# An antibody Fv against a bacterial YdhG-like domain

The target, a bacterial YdhG-like domain-containing protein: MSTASPTIDEYLAKLPDASRMALRELLETIRATVPGMEERASRGVPFFRYRNRRVVGFGATARHLSFYIMEGEVLRTHAAELHGLDVSSTVIRFSSAKPLSRRLIRTLVLARIAEIDRALERSTSRSMSEKR

The starting antibody Fv: VH: EVQLQQSGAELVKPGASVKLSCTASGFTITSNDVHWVKQRPEQGLEWIGRINPNFGNKKYDPKFQGKATITADTSSNAAYLQLSSLTSEDTAVYFCARSGNGLHYWGQGTLVTVSS VL: DIVLTQSPASLAVSLGQRATISCRASESVFEAFQDILHWYQQKPGQPPKLLIYRADNLESGIPTRFSGSGSRTDFTLTINPVEADDVATYYCQQSFFSPAAFGGGTKLEIK

Predicted complex (target, then binder):
């Protein structure tokens, strides 16, 4: 029996209560920050797309919860705002007992959106320069 | 040229402490996490821990809790590994490495020999 | 802690042939569409050198005869064809979860 590609809501439904509640709050914060982004849950990874680029994602493992910025430099360029957090190059790890603040989530999502917009502007400018 | 320059070999007595340095040139130490790795003679690699030099947050292998202390000094562009209460089991080469996608820059290693 | 089991512990391969080295993780190292597992080469008296990052990405400056494959718990480093310069010890490492442990190593020799 094949399963349909899971939605983010279906992903959350399979989690233990504390993890599900924490990630639902994260999900709602992301949705409120940039309404109307394309939502995907591919290969067990919930994530969002904007202008055909990956924005952010999230998930749970047996040991922690995660907020992803899979591409770009936002986690590096916003290092000051990440003080005291468990951060790698693409992931912020947290727990249901210590959720990420809504303000931080909003800041990082908007920063990634701006990154995508700038990258697309640069591509357009280069294309116009090459036509000269 | 991007380099991690490690301090020179140490010959120390049991019970003493030693502080090893790892200085970045060609890049700023705060650009990525710095890791420390132990390798005893003819043995494999053991991860000791890491530090984010921007924020000072650290992670250690539990085996090295209390043995190792990792610090960084942005003004000297360096990271440090202090080893305390040295025993013969601490005789090893100690590497620092800069993370990115994997540990892509390594120092040349510092030999610490603990001998009575 | 995540345990990495490398096999074989040593391997002798003829020049020009294929070498295959396995790394098995006790837990999945998959996160954010990436397997957080890396491969290093170490020659005596030298620091380790990164070959492959995140399972299958070739590090800049590394010959294409090195490749990585696998996902989640089962990973493979392939050297094809093996050259004399490849005599070394090879390590896998996961950086998914602290401690960012290394595998036990695989010594490659030429027959």
């Amino acid at each position: 029996m094949s399963t349909a590609s899971p939605t983010i809501d279906e992903y959350l439904a399979k989690l233990p209560d504390a993890s599900r509640m924490a990630l639902r709050e994260l999900l709602e914060t992301i949705r409120a920050t940039v309404p109307g982004m394309e939502e995907r849950a591919s290969r067990g990874v919930p994530f969002f797309r904007y202008r055909n680029r990956r924005v952010v994602g999230f998930g749970a493992t047996a040991r922690h919860l995660s907020f992803y910025i899979m591409e770009g430099e936002v986690l590096r360029t916003h290092a000051a705002e990440l003080h005291g957090l468990d951060v790698s190059s693409t992931v912020i790890r947290f727990s249901s007992a210590k959720p990420l603040s809504r303000r931080l989530i909003r800041t990082l999502v908007l920063a990634r959106i701006a990154e995508i917009d700038r990258a697309l502007e640069r591509s357009t400018s280069r294309s116009m320069s090459e036509k000269r | 040229e991007v380099q991690l320059q490690q301090s020179g070999a140490e010959l120390v007595k049991p019970g003493a402490s030693v502080k090893l340095s790892c200085t970045a040139s060609g890049f700023t130490i705060t650009s990525n996490d710095v890791h420390w790795v132990k390798q005893r003679p003819e043995q494999g690699l053991e991860w000791i821990g890491r530090i984010n030099p921007n924020f000072g947050n650290k992670k250690y292998d539990p085996k090295f809790q209390g043995k190792a202390t990792i610090t960084a000094d942005t003004s000297s562009n360096a990271a440090y590994l202090q080893l305390s209460s040295l025993t013969s089991e601490d005789t090893a080469v100690y590497f620092c490495a800069r993370s990115g996608n994997g540990l892509h820059y390594w120092g040349q290693g510092t030999l610490v020999t603990v001998s009575s | 802690d995540i345990v990495l089991t490398q096999s074989p512990a040593s391997l002798a391969v003829s020049l020009g042939q294929r070498a295959t080295i396995s790394c098995r993780a006790s837990e999945s190292v998959f996160e954010a569409f990436q397997d957080i597992l890396h491969w290093y080469q170490q020659k005596p008296g030298q620091p380790p050198k990164l070959l492959i990052y995140r399972a299958d990405n070739l590090e800049s400056g590394i010959p294409t005869r090195f490749s990585g494959s696998g996902s989640r718990t089962d990973f493979t480093l392939t050297i094809n064809p093996v050259e004399a310069d490849d005599v070394a010890t090879y390590y896998c490492q996961q950086s998914f979860f602290s401690p960012a442990a290394f595998g036990g190593g695989t010594k490659l020799e030429i027959k």

The site spans strands carrying V45, Y68 and R93, a loop around R63, and a helix leading into the H83–V87 loop. The light chain (VL) covers the strands and the R63 loop, while the heavy chain (VH) meets the helix and the loop after it.

Binder residues are prefixed VH or VL, target residues have no prefix, and numbering is sequential along each chain. All structures and outcomes here are computed predictions, not laboratory measurements. Each mutant is built from and compared with the parent, the best design up to that point.

## The VL loops at R63, H64 and Y68

VL F97S replaces a CDR-L3 phenylalanine that rests against R63. The predicted result is no net effect on binding, and the parent stays. Serine only grazes R63, which suggests that the ring contributes little in this starting arrangement.

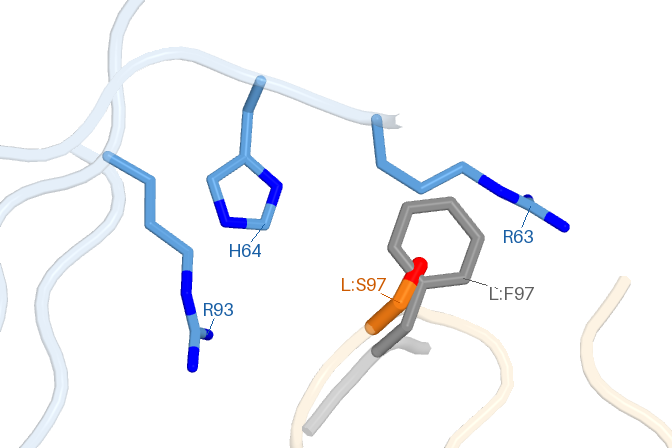
VL F97S beside R63, H64 and R93, with the old side chain gray, the new one orange and target residues blue. These views use one predicted model apiece and draw its polar contacts as dashes; the text follows the consensus of the predictions, so the two can differ.

VL F96L alters the neighboring ring, which lies against T61 and H64 and has a backbone hydrogen bond with R93. In the modelled complex the mutation enhances affinity, and this mutant becomes the parent. Leucine keeps only the H64 contact, but its surroundings adjust: VL F97 reaches T61, VL A32 reaches M70, and VL E31 trades packing on Y68 for S66. A smaller hydrophobic side chain may let both light-chain loops settle more comfortably.

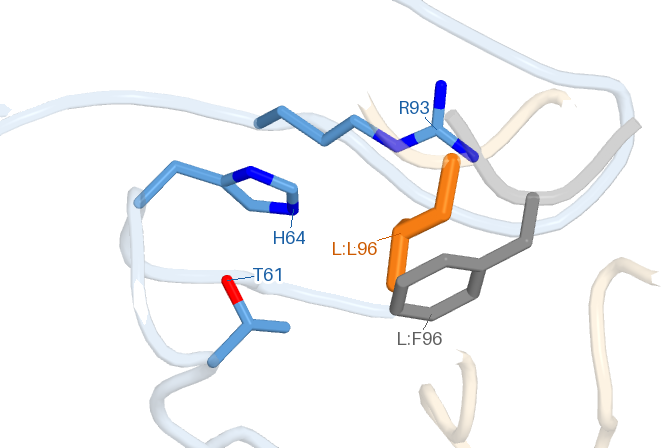
VL F96L with target residues T61, H64 and R93.

VL A32Y enlarges a CDR-L1 residue that sits against Y68 and M70. The prediction is a probably weaker binder, and the alanine stays. Tyrosine keeps both contacts, adds T90 and hydrogen-bonds to the M70 backbone, while VL E31 regains Y68. These gains do not explain the decline, though the large ring may be awkward to accommodate.

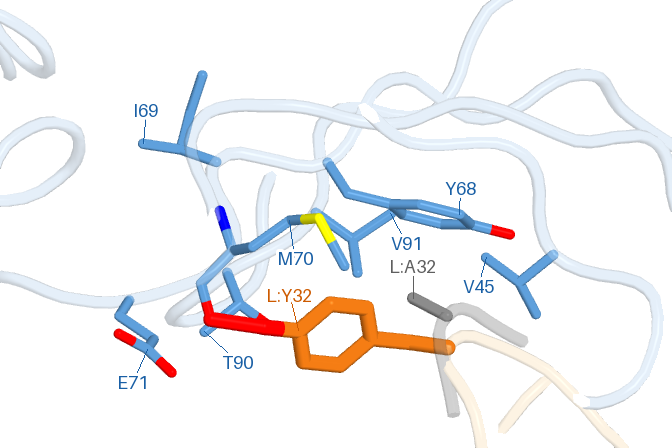
VL A32Y among V45, Y68, M70, T90 and neighboring target residues.

VL E27N/L96A changes a glutamate that forms a salt bridge with R63 and the leucine that touches H64. This mutant is predicted to bind far more loosely and is dropped. No reliable bound arrangement emerges. Lost charge pairing, lost hydrophobic bulk or both could be responsible.

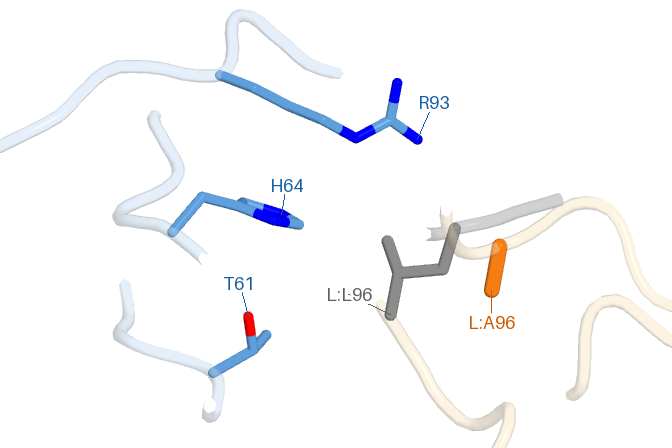
VL L96A with target residues T61, H64 and R93.

## CDR-H2 at H83 and the VL contacts across the site

VH F55W/VL F97G exchanges two rings, the first touching H83 and the second now spanning T61, R63 and H64. Its computed affinity comes out behind that of the parent, which is retained. Tryptophan contacts A79, A80 and H83 and hydrogen-bonds to the A79 backbone, whereas glycine makes no lasting contact and VL A32 loses M70. Stripping the side chain from VL 97 may outweigh the added heavy-chain contacts, but the two effects cannot be separated.

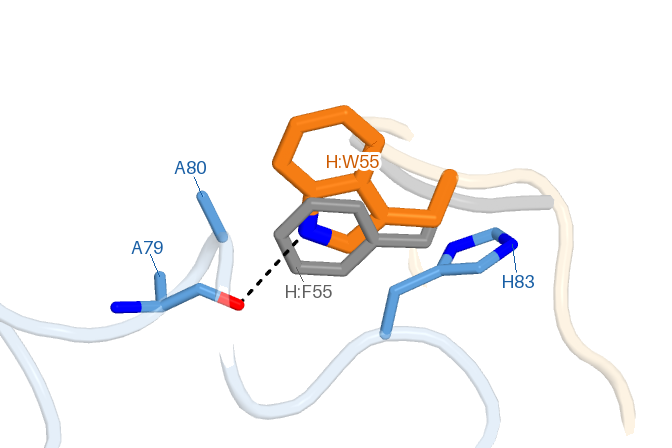
VH F55W near A79, A80 and H83, with the parent laid onto the mutant's pose.

VL E31R reverses the charge of a CDR-L1 residue that hydrogen-bonds to H64 and S66, touches T61 and V91, and forms a salt bridge with R93. A severe impairment of binding is predicted, so glutamate stays. The mutant cannot be placed on the target with confidence. Arginine probably repels R93, and its side chain cannot accept hydrogen bonds as a carboxylate does.

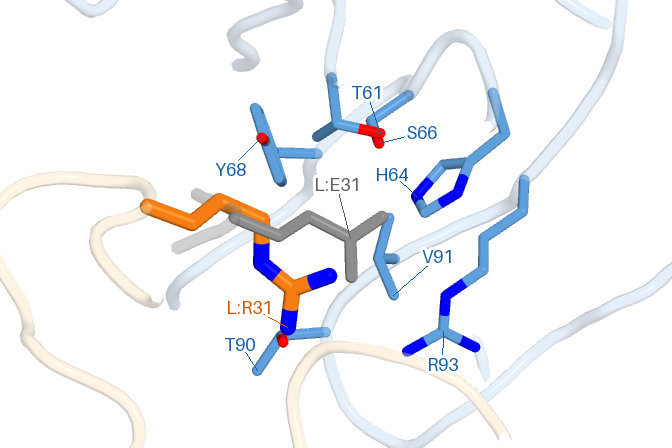
VL E31R facing H64, S66, V91, R93 and nearby target residues.

VH F55Y adds a hydroxyl to the CDR-H2 ring that leans on H83. The change is affinity-neutral in the prediction and is not kept. Tyrosine leans on H83 in the same way, and its hydroxyl apparently finds no partner.

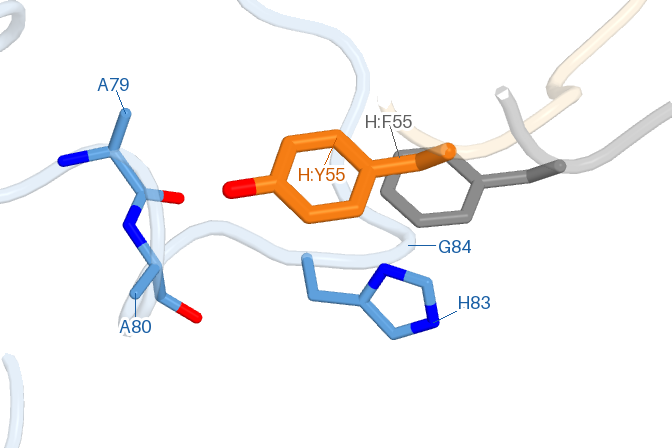
VH F55Y beside A79, A80, H83 and G84.

VL F30S/F97W shrinks a ring that contacts R43 and V45 and enlarges the one over T61, R63 and H64. The expected result is a much poorer binder, and the parent stands. No dependable pose is found. Serine may leave V45 uncovered, or tryptophan may crowd the R63 loop, but neither mutation is tested alone.

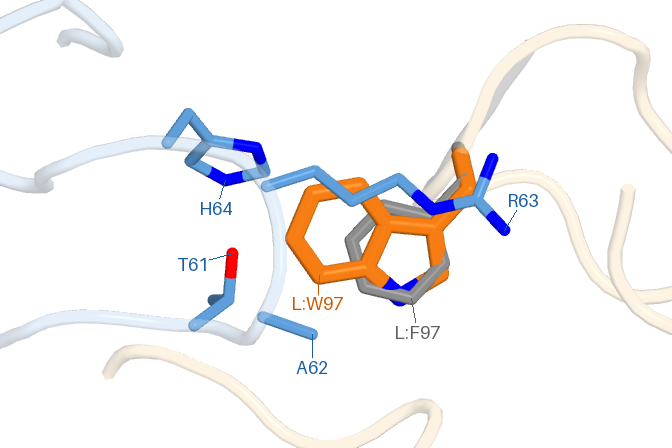
VL F97W near T61, A62, R63 and H64, with the mutant laid onto the parent's pose.

VH G56R/VL E27Y replaces a CDR-H2 glycine with no persistent target contact and the glutamate paired with R63. This mutant is predicted to bind more tightly and becomes the parent. The tyrosine lies against A62 and the arginine against H83. VH F55 leaves H83 for L82 and V87, and its backbone hydrogen-bonds to that of G84. This more hydrophobic seat may account for the gain, although neither mutation can be credited alone. The R63 salt bridge is evidently dispensable in this combination.

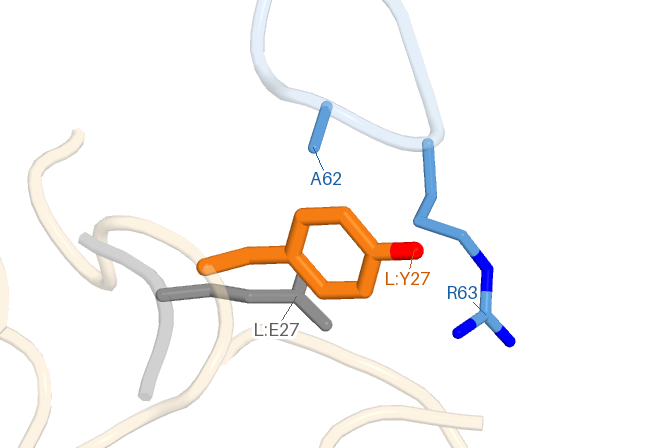
VL E27Y beside target residues A62 and R63.

## The helix, the D86 loop and the edges of the site

VH F55Y returns, with the phenylalanine now seated against A79, L82 and V87. Its modelled affinity comes out ahead, and it becomes the parent. Tyrosine preserves that packing and the G84 backbone bond, and adds a hydrogen bond to the backbone of L75. The mutation that was neutral earlier probably helps now because the repositioned ring brings the hydroxyl within reach of a partner.

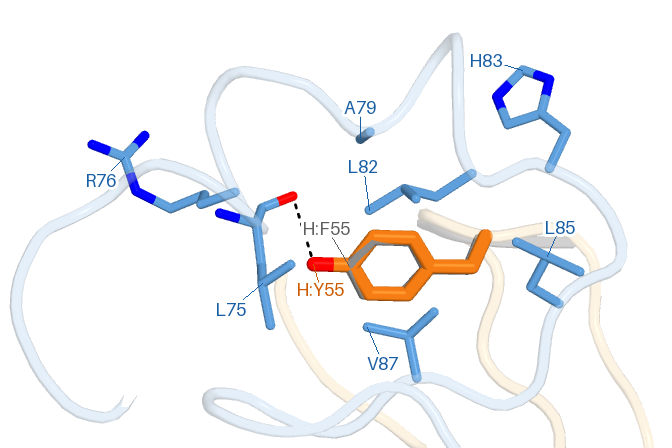
VH F55Y among L75, A79, L82, V87 and neighboring target residues.

VH N57Y enlarges a CDR-H2 residue that touches L85. No net change in binding is predicted, and asparagine stays. Tyrosine contacts both L85 and D86, but the salt bridge from VH K59 to D86 and the hydrogen bond from VH N52 to the V87 backbone disappear. VH R50 also comes close to the like-charged R93. Added packing and poorer polar contacts seem to cancel.

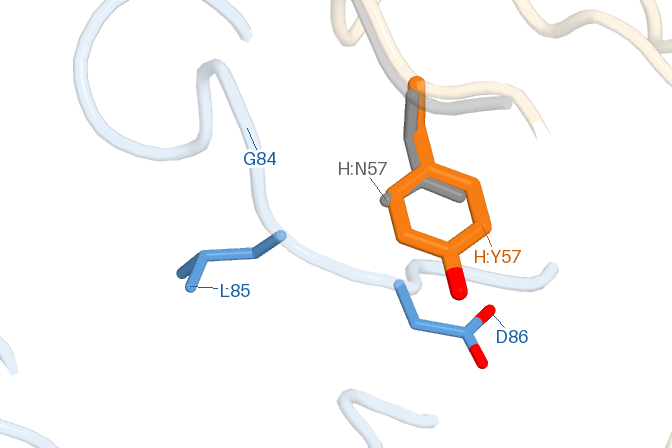
VH N57Y beside G84, L85 and D86.

VL F97K puts a positive charge in place of the ring covering T61, R63 and H64. The mutation is predicted to reduce affinity sharply and is discarded. No convincing complex is obtained. Since serine is tolerated here in the starting design, repulsion from R63 and nearby R93 is a likelier cause than loss of the ring alone, although the ring has more contacts in this parent.

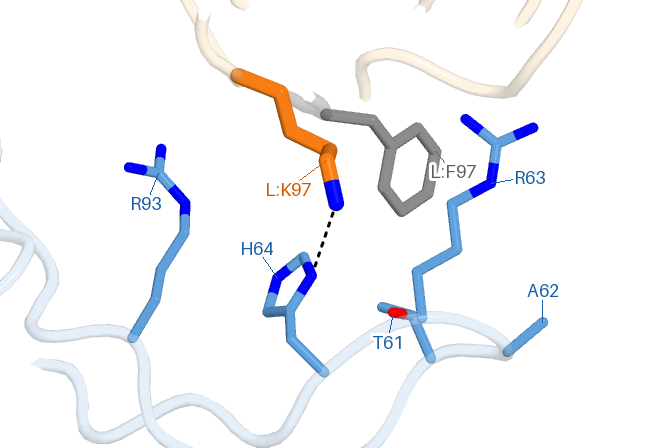
VL F97K near T61, A62, R63, H64 and R93.

VL R54T shortens a CDR-L2 side chain that only brushes S89. The prediction is a probably neutral change, and the parent is kept. Threonine has no stable target contact, and the framework residue VL R72 loses its hydrogen bond to the R43 backbone. Both interactions appear to be peripheral.

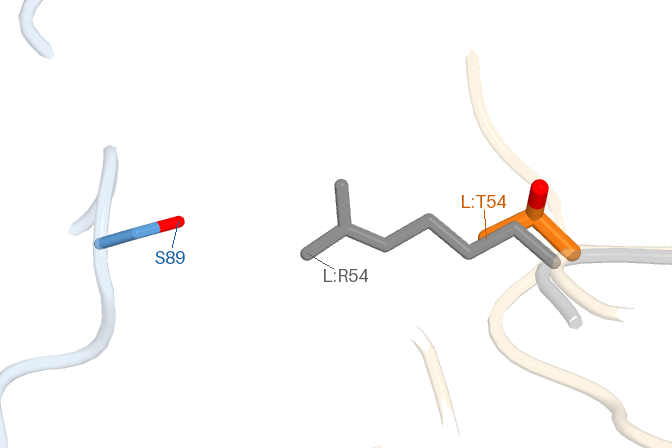
VL R54T beside target residue S89.

VH Y55R replaces the tyrosine that lies against A79, L82 and V87 and bonds to the backbones of L75 and G84. This mutant is expected to bind more loosely, so tyrosine stays. Arginine touches L82, H83 and V87 and hydrogen-bonds to the V87 backbone, but gives up L75, A79 and G84. VH N52 also loses its bond to V87. A flexible, charged chain probably suits this hydrophobic patch less well than a ring.

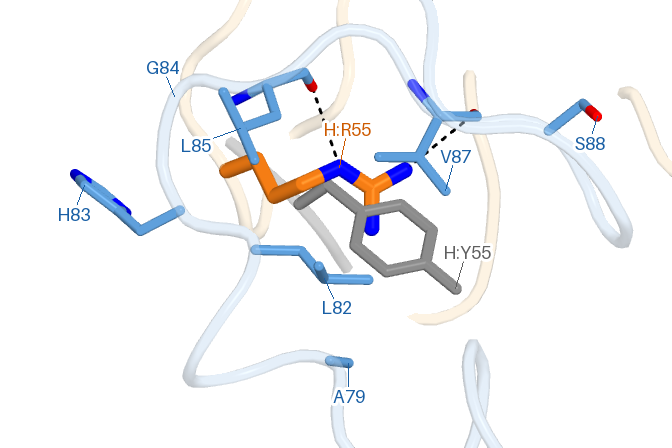
VH Y55R among A79, L82, H83, G84, V87 and neighboring target residues.

## The whole interface

The best design carries VH F55Y/G56R and VL E27Y/F96L. It has a confidently modelled interface and is predicted to bind far better than the starting Fv.

Its sequence: VH: EVQLQQSGAELVKPGASVKLSCTASGFTITSNDVHWVKQRPEQGLEWIGRINPNYRNKKYDPKFQGKATITADTSSNAAYLQLSSLTSEDTAVYFCARSGNGLHYWGQGTLVTVSS VL: DIVLTQSPASLAVSLGQRATISCRASYSVFEAFQDILHWYQQKPGQPPKLLIYRADNLESGIPTRFSGSGSRTDFTLTINPVEADDVATYYCQQSLFSPAAFGGGTKLEIK

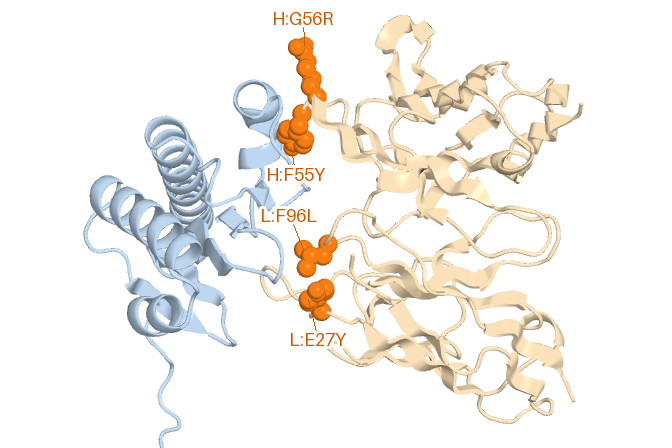
The final complex, with the target pale blue, the binder pale orange and the side chains that differ from the start as orange spheres.

On the heavy chain, the predictions favor tyrosine at VH 55, provided it is seated against A79, L82 and V87 and can reach the L75 backbone. That seating appears with VH R56 on H83 and VL Y27 on A62, a pair best kept together. VH R50 and VH K59 supply positive partners for D86.

On the light chain, they favor glutamate at VL 31 to engage H64, S66 and R93, alanine over tyrosine at VL 32, and leucine over phenylalanine at VL 96. Rings at VL 30 and VL 33 cover the surface around V45, though their individual contributions are untested, and phenylalanine at VL 97 covers the R63 loop.

The clearest thing to avoid is positive charge at VL 31 or VL 97, facing the target's arginines. Arginine at VH 55 is also disfavored, and extra bulk at VL 32 or VH 57 adds contacts without improving predicted binding.